A single phenylalanine stood among the leucines, isoleucines and valines of the binding site, the only aromatic side chain on a largely helical surface bordered by charged residues and loops. The target was a plasmid mobilization protein from Endozoicomonas, or possibly one domain of it, and the binder was a 75-residue, three-helix miniprotein. Every structure and binding effect described here was predicted by computation, and none was measured.

Target sequence: MESIKKTQIKIRVSIEKKAEIKATAEALNSSMSEFILAKVDHTELPRPMSDFEREQLRLISEIGNRLNILVKKVNNNSRPDDVYLQIVIEAVDEFIRYVINRDQ

Starting binder sequence: SEEELQKILYPAEYLVRKAAKRFIKKHPEEVPEDLLKDFEETEREFEEFKKKFLKKYDLTEEEALEIVREFKRRQ

Structure prediction before any mutation:
């Protein structure tokens, strides 16, 4: 969907302030225009992942890959190794305690 | 038994995929592209597994969700 812009605003700022605004907008994965307008409208931009959220994503990815190996074996009418299955399920139990049950 | 294995594997995969979908929705531009590709490729395999699982054990979607709830409760 295209948005139609009808006019523009030009502001003069110091070189240092422009760099600060640009760096902050980039940290929020936003253009400088989007960042400035969000502040004016009191609208929150999507926040970058915290270190905790990055760790959760890493765990999701690792556990997901290991589960997929098991799913592929079942889809191909093969039985997964019981020891490997137990190890993966224990990792899922840990994951549920730290990630799924805290789904805020 | 094969049934016991799949009644463990299905809810585990379901919950991990649910968590992944939530993260992708919450942080769409920060999820690495290779992870998005992996997630999309494995979605097809999970859907195949789900269809076979429901058919093989004569389960409805709601019965499968109850298996997920029981699995989560035991954690």
């Amino acid at each position: 969907m295209e948005s139609i812009k009808k006019t523009q605003i030009k502001i003069r700022v110091s070189i240092e302030k422009k760099a600060e605004i640009k760096a902050t907008a980039e940290a929020l994965n936003s253009s400088m225009s989007e960042f400035i307008l969000a502040k004016v409208d009191h609208t929150e931009l999507p926040r970058p992942m915290s270190d905790f959220e990055r760790e959760q994503l890493r765990l999701i990815s690792e556990i997901g890959n290991r589960l997929n190996i098991l799913v592929k074996k079942v889809n191909n009418n093969s039985r997964p190794d019981d020891v490997y299955l137990q190890i993966v399920i224990e990792a899922v139990d840990e994951f549920i305690r730290y990630v799924i049950n805290r789904d805020q | 038994s094969e049934e016991e294995l799949q009644k463990i594997l299905y809810p585990a995969e379901y919950l991990v995929r649910k968590a992944a979908k939530r993260f992708i929705k919450k942080h769409p531009e920060e999820v690495p592209e290779d992870l998005l590709k992996d997630f999309e490729e494995t979605e097809r395999e999970f859907e195949e597994f789900k269809k076979k699982f429901l058919k093989k054990y004569d389960l409805t979607e709601e019965e499968a969700l109850e298996i997920v709830r029981e699995f989560k409760r035991r954690q």

That phenylalanine, the target's Phe95, lay against Val16 and Ala19 in the binder's first helix. Each mutant was made from, and compared with, the best binder so far, called the parent sequence.

H27M changed a binder loop histidine that rested against the target's Met49 and Glu53 and hydrogen-bonded to Glu53. With this swap, the binder was predicted to bind far less strongly. No reliable pose emerged. Methionine cannot donate a side-chain hydrogen bond, so losing that link to the carboxylate was a plausible cause.

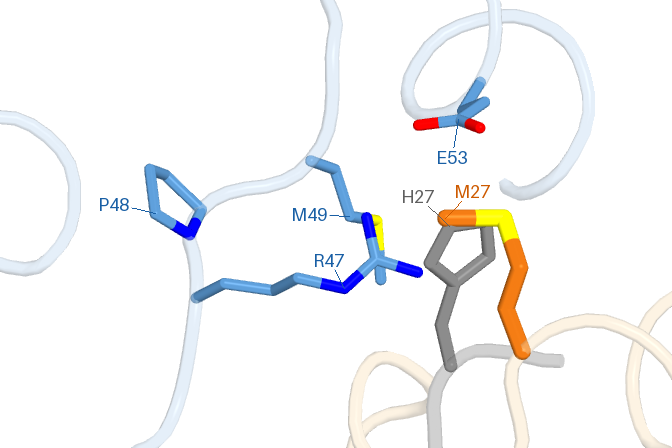
H27M near the target's Met49 and Glu53, with the old side chain gray, the new one orange and target residues blue. These views use one predicted model apiece and draw its polar contacts as dashes; the text goes by what most predictions agree on, which may be fewer bonds.

F23E replaced a ring in the binder's first helix that lay across the target's Glu53, Gln56 and Ile60. The computed result was much weaker binding, with no dependable placement. The swap probably both uncovered Ile60 and set a negative charge against Glu53.

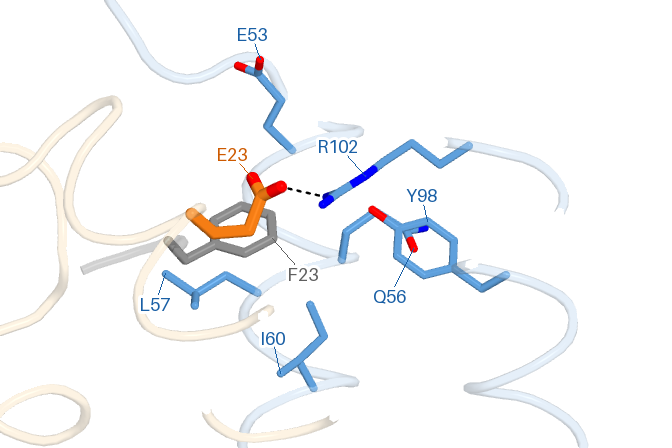
F23E with the target's Glu53, Gln56, Leu57 and Ile60.

R22H altered the binder arginine that formed a salt bridge with the target's Asp103. As modeled, it appeared to impair binding severely, leaving the complex uncertain. Histidine is shorter and mostly uncharged, and likely could not maintain the ion pair.

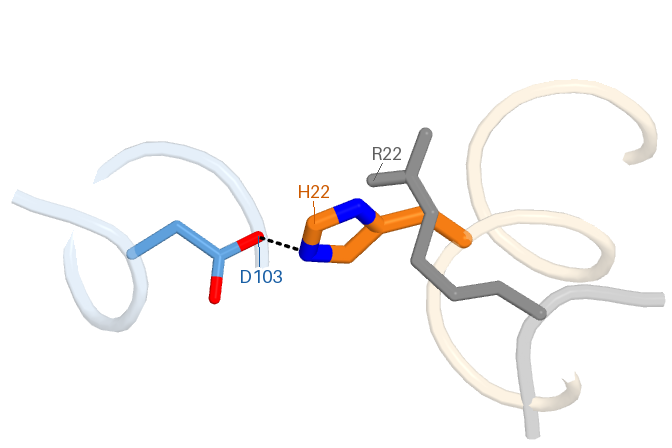
R22H beside the target's Asp103.

A20E and F49L came together. The binder's Ala20 only grazed the target's Ile60, while Phe49, in its second helix, covered the target's Val71 and Val74. In this mutant the predicted interaction was greatly weakened, and no convincing pose was found. A charge beside Ile60 or a smaller cover for the valines could each have been responsible.

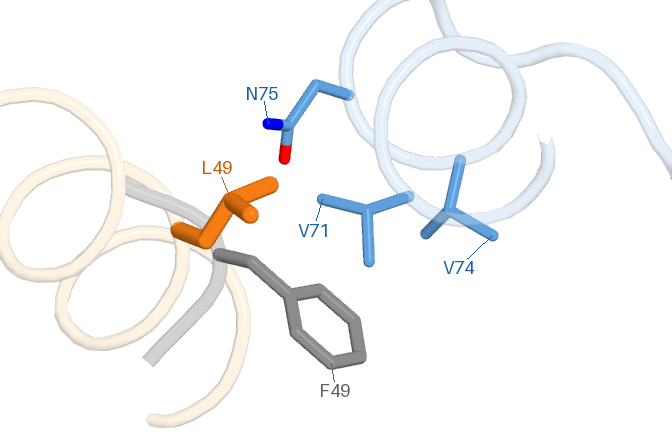
F49L, laid onto the parent's pose, with the target's Val71, Val74 and Asn75.

F49L was also tried alone, removing the same ring from the target's valines. This binder was expected to hold the target far less tightly, and again could not be placed with confidence. The leucine was therefore enough for the predicted loss. Although hydrophobic, it probably lacked the reach and broad face of phenylalanine.

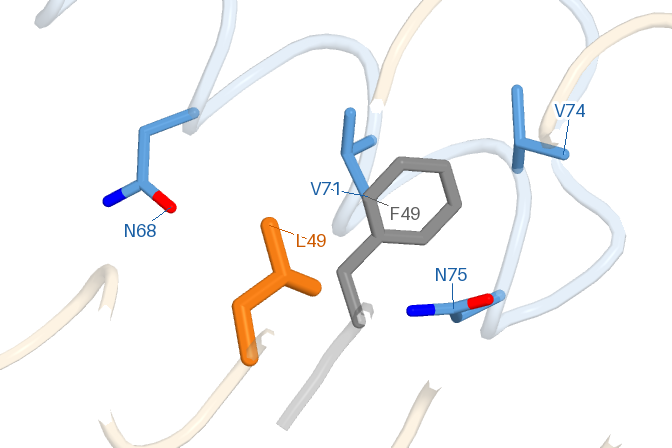
F49L with the target's Asn68, Val71, Val74 and Asn75.

L5I was paired with D38E. The binder's Leu5 nestled against the target's Pro80 and Leu85, and its Asp38 brushed the target's Asn65. Much weaker binding was computed, without a trustworthy pose. Isoleucine branches closer to the backbone and may have fitted poorly, but the effects of these conservative swaps could not be separated.

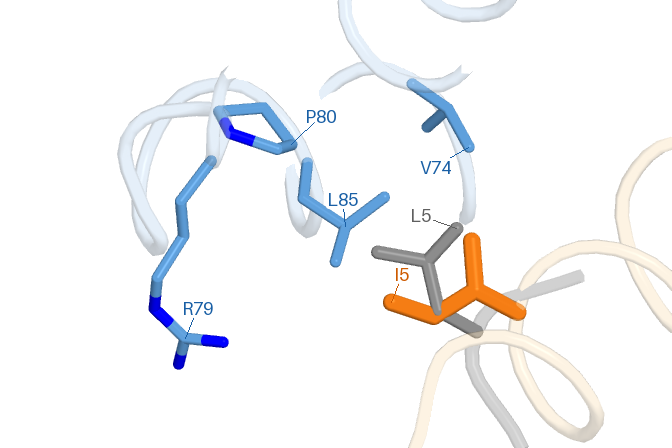
L5I with the target's Val74, Arg79, Pro80 and Leu85.

E13P and F49Y changed binder residues that both leaned on the target's Val71, with Phe49 also reaching Val74. Modeling suggested that the pair badly impaired binding, and gave no settled pose. Proline could have disrupted the first helix, or the tyrosine hydroxyl could have been buried without a partner. Neither was tested alone.

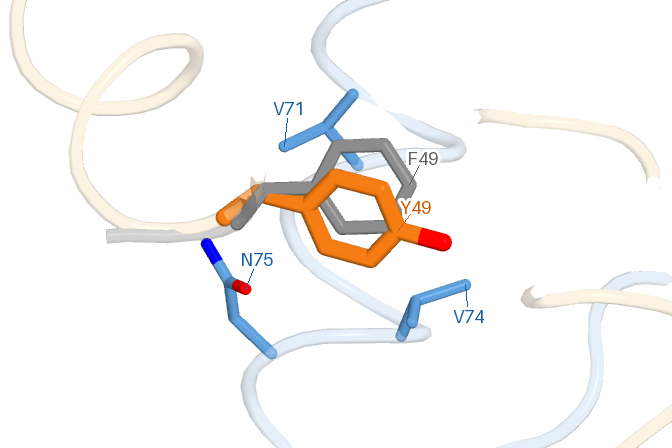
F49Y, laid onto the parent's pose, with the target's Val71, Val74 and Asn75.

E13K reversed the charge of the binder glutamate lying against the target's Val71. The modeled interaction was sharply weakened, and the binder's position became doubtful. The glutamate had no salt bridge to lose, so its contacts did not explain this. A long cationic side chain may have been unwelcome near the target's Lys72.

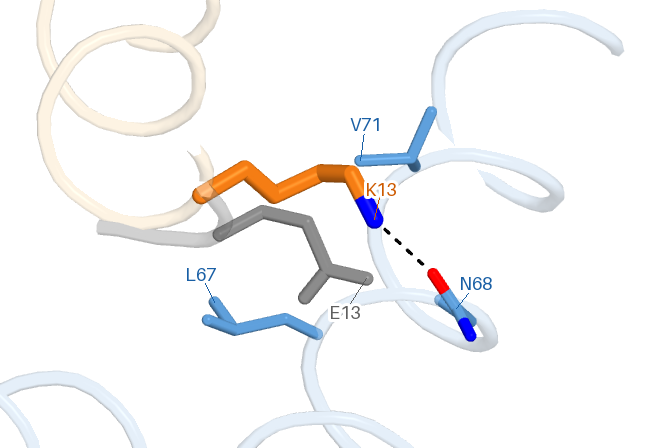
E13K with the target's Leu67, Asn68 and Val71.

L5I and F23K combined a swap at the binder's contact with the target's Pro80 and Leu85 with one at its contact with Glu53, Gln56 and Ile60. The mutant was predicted to bind far less strongly and had no credible pose. Any attraction between lysine and Glu53 apparently failed to rescue it, though either swap could have done the damage.

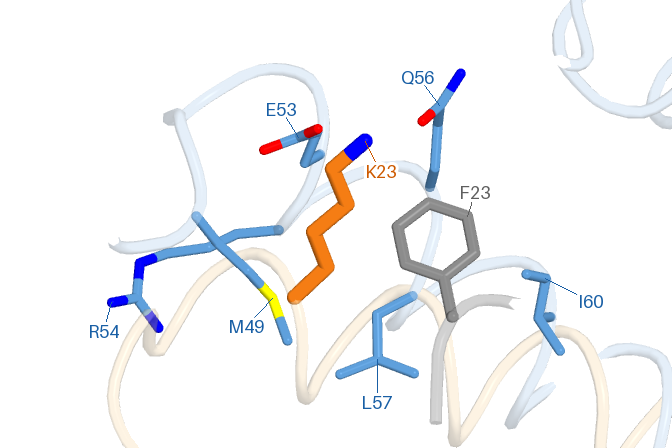
F23K, laid onto the parent's pose, with the target's Glu53, Gln56, Leu57 and Ile60.

A20L and K52R enlarged two binder residues: Ala20, at the edge of the target's Ile60, and Lys52, which hydrogen-bonded to the backbone of the target's Asn75. The calculation gave much weaker binding and no firm arrangement. Leucine may have crowded the interface, or arginine may have missed the backbone bond.

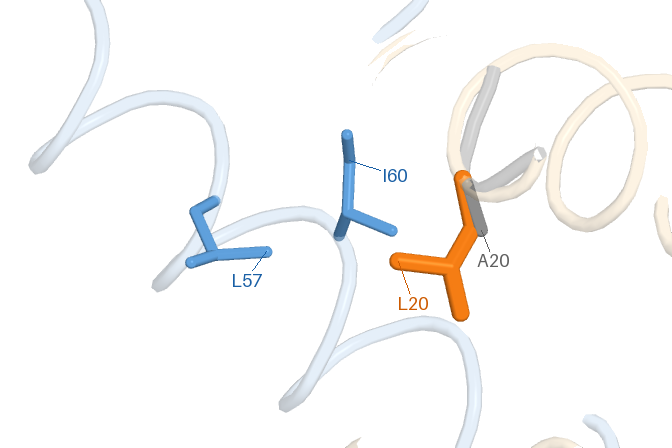
A20L, laid onto the parent's pose, with the target's Leu57 and Ile60.

L15R exchanged a first-helix binder leucine that sat on the target's Ile96. In the model it appeared to impair binding heavily, and the pose was unreliable. Placing a charged group on this hydrophobic patch probably cost burial and offered nothing in return.

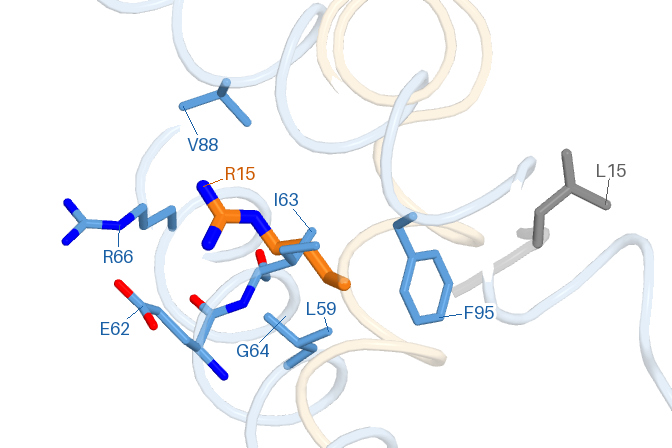
L15R with the target's Ile63, Arg66, Val88 and Phe95.

E30F changed a binder loop glutamate that lay against the target's Met49 and hydrogen-bonded to its backbone. In this mutant the predicted interaction was greatly strengthened, and it became the parent sequence. Phe30 spread over the target's Arg47, Met49 and Glu53. Elsewhere, the binder's Lys26 lost its salt bridge to Glu53, and its His27 came away from Met49. Broader burial and the removal of an acid near Glu53 likely outweighed the lost contacts.

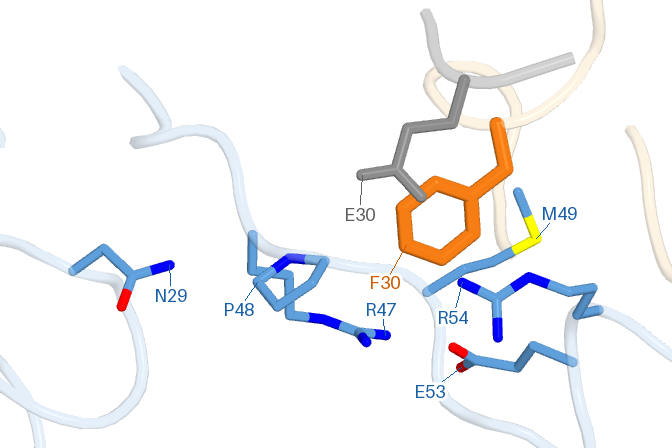
E30F with the target's Arg47, Pro48, Met49 and Glu53.

F23M and K26Q were made on the new parent, where the binder's Phe23 covered the target's Glu53, Gln56, Leu57 and Ile60, and its Lys26 had no lasting contact. This binder was expected to bind less strongly. Met23 touched the target's Met49, Glu53 and Leu57, while Gln26 skimmed Pro46 and Arg47. The binder's Ala19 picked up Ile60, and its His27 met Arg47 and bonded to that residue's backbone. These gains perhaps failed to replace the ring, although K26Q could have contributed.

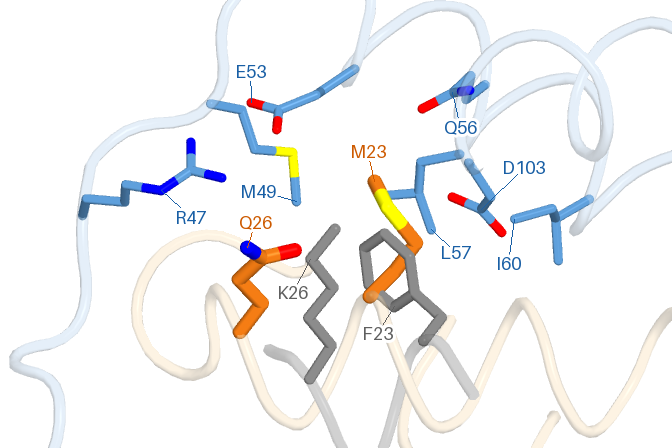
F23M and K26Q with the target's Arg47, Met49, Glu53, Leu57 and Ile60.

F30S and P32E both fell in the binder's loop, where Phe30 covered the target's Arg47, Met49 and Glu53 and Pro32 made no persistent contact. Far weaker binding was computed, with no secure pose. Serine was presumably too small to cover that surface, and losing proline may also have loosened the loop.

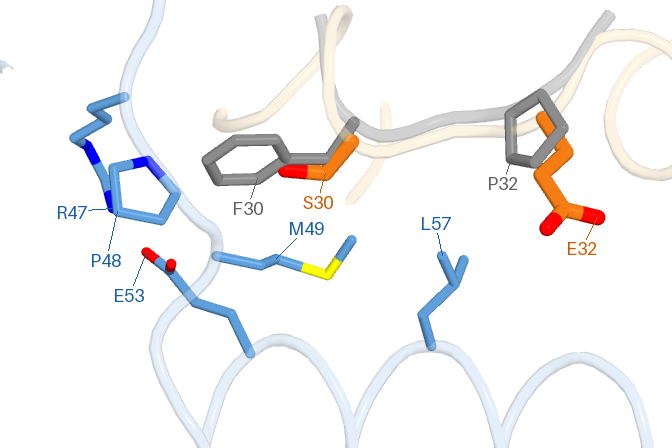
F30S and P32E, laid onto the parent's pose, with the target's Arg47, Met49 and Glu53.

E13A and F30Y trimmed the binder glutamate on the target's Val71 and added a hydroxyl to the ring on Arg47, Met49 and Glu53. As modeled, the pair appeared to enhance binding, and both swaps were carried into the parent sequence. Tyr30 still lay on Met49 and Glu53, and hydrogen-bonded to Glu53 and the backbone of Arg47. Ala13 only brushed the target's Leu67 and Val71. The binder's Glu2 regained a salt bridge with the target's Arg79, and its Ala19 reached Ile100. The tyrosine's bonds offered a likely explanation, but neither swap was isolated.

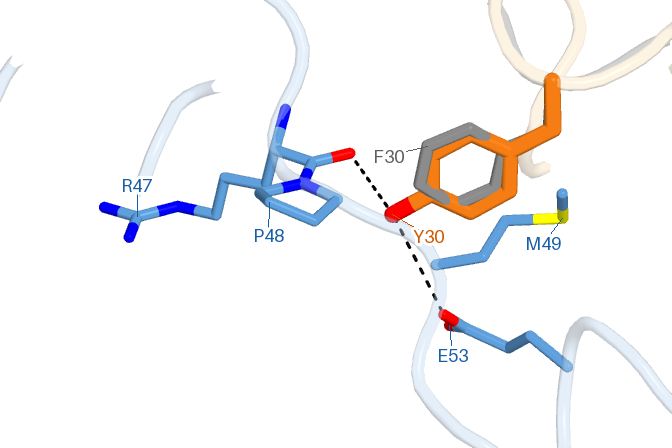
F30Y with the target's Arg47, Pro48, Met49 and Glu53.

K72E reversed a charge in the binder's third helix, where Lys72 made only glancing contact with the target's Ile100 and Asn101. The predicted interaction was greatly weakened, and no clear pose remained. Such light contact did not account for the loss. Repulsion from the target's Asp93 or Asp103 was one possibility.

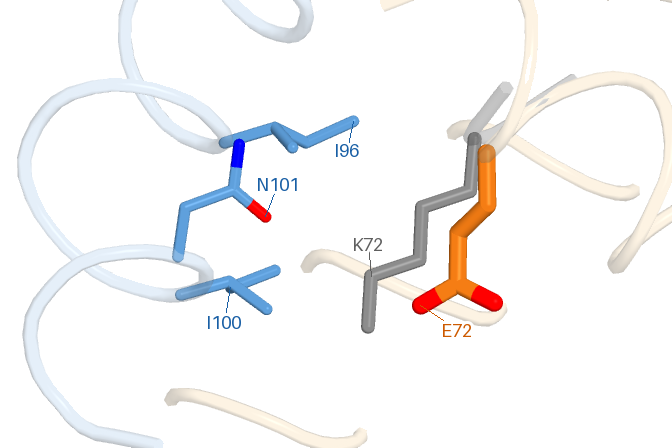
K72E, laid onto the parent's pose, with the target's Ile96, Ile100 and Asn101.

R22M and V31A replaced the binder arginine paired with the target's Asp103 and a binder loop valine that grazed the target's Leu57. The mutant was predicted to bind less strongly. Neither new residue kept a stable contact, although the binder's His27 settled against the target's Glu53 and its Tyr30 bonded to the backbone of Pro48. As with R22H, the missing salt bridge was the likeliest cause, but V31A could not be excluded.

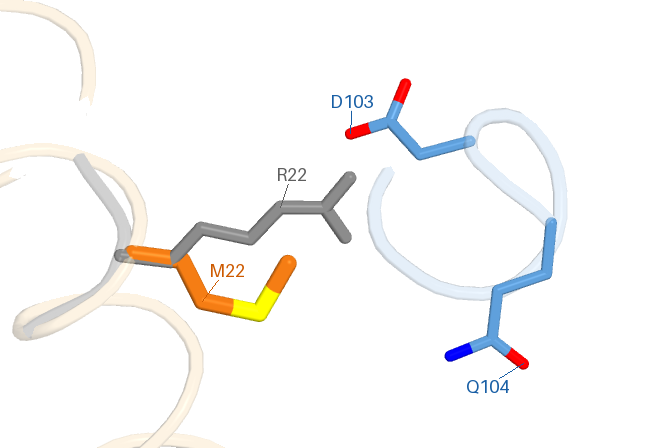
R22M with the target's Asp103 and Gln104.

L5F and Q6E changed neighbors in the binder's first helix, Leu5 resting on the target's Arg79, Pro80 and Leu85, and Gln6 on Val74. Weaker binding was computed. Phe5 kept Pro80 and Leu85 but traded Arg79 for Val74, which Glu6 also touched, and the binder's Ala19 lost the target's Ile100. The larger ring may have shifted the helix, or the new charge may have suited the valine poorly.

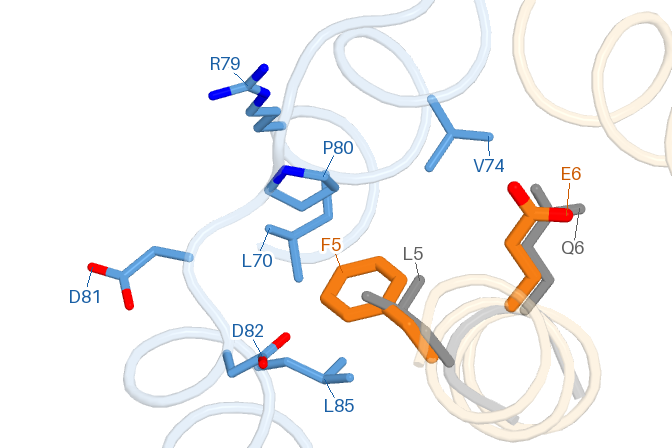
L5F and Q6E with the target's Val74, Arg79, Pro80 and Leu85.

The best design overall was the E13A and F30Y mutant, which differed from the start by E13A and E30Y. Its predicted binding was far better than the starting binder's, and its interface was modeled with confidence.

Final binder sequence: SEEELQKILYPAAYLVRKAAKRFIKKHPEYVPEDLLKDFEETEREFEEFKKKFLKKYDLTEEEALEIVREFKRRQ

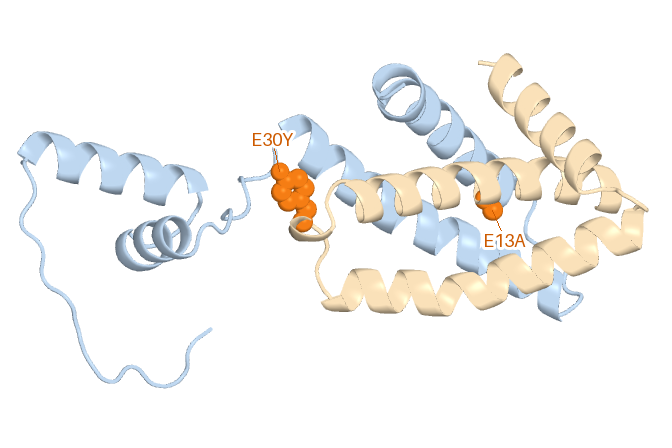
The whole final complex, with the target pale blue, the binder pale orange and side chains that differ from the start as orange spheres.

The predictions favored a hydrophobic binder face along the target's helices. Leu5 met the target's Pro80 and Leu85, Leu15 met Ile96, and phenylalanines at 23 and 49 covered Leu57 and Ile60, and Val71 and Val74, respectively. The binder's Ile8, Leu9, Ala12, Val16, Ala19 and Phe71 completed this face but were never varied. At the target's Met49 loop, the models preferred an aromatic residue at binder position 30, with tyrosine, alongside Ala13, doing best. Around the edges they favored a hydrogen-bond donor at binder position 27 for the target's Glu53, arginine at 22 for Asp103, and lysine over glutamate at 72.

The predictions argued against charges at binder positions 15 and 23, lysine at 13, and leucine in place of the ring at 49. Proline at 13, serine at 30, tyrosine at 49, larger residues at 20 and replacements for Leu5 also fared poorly, though only in combination with other swaps, so those cautions were less certain.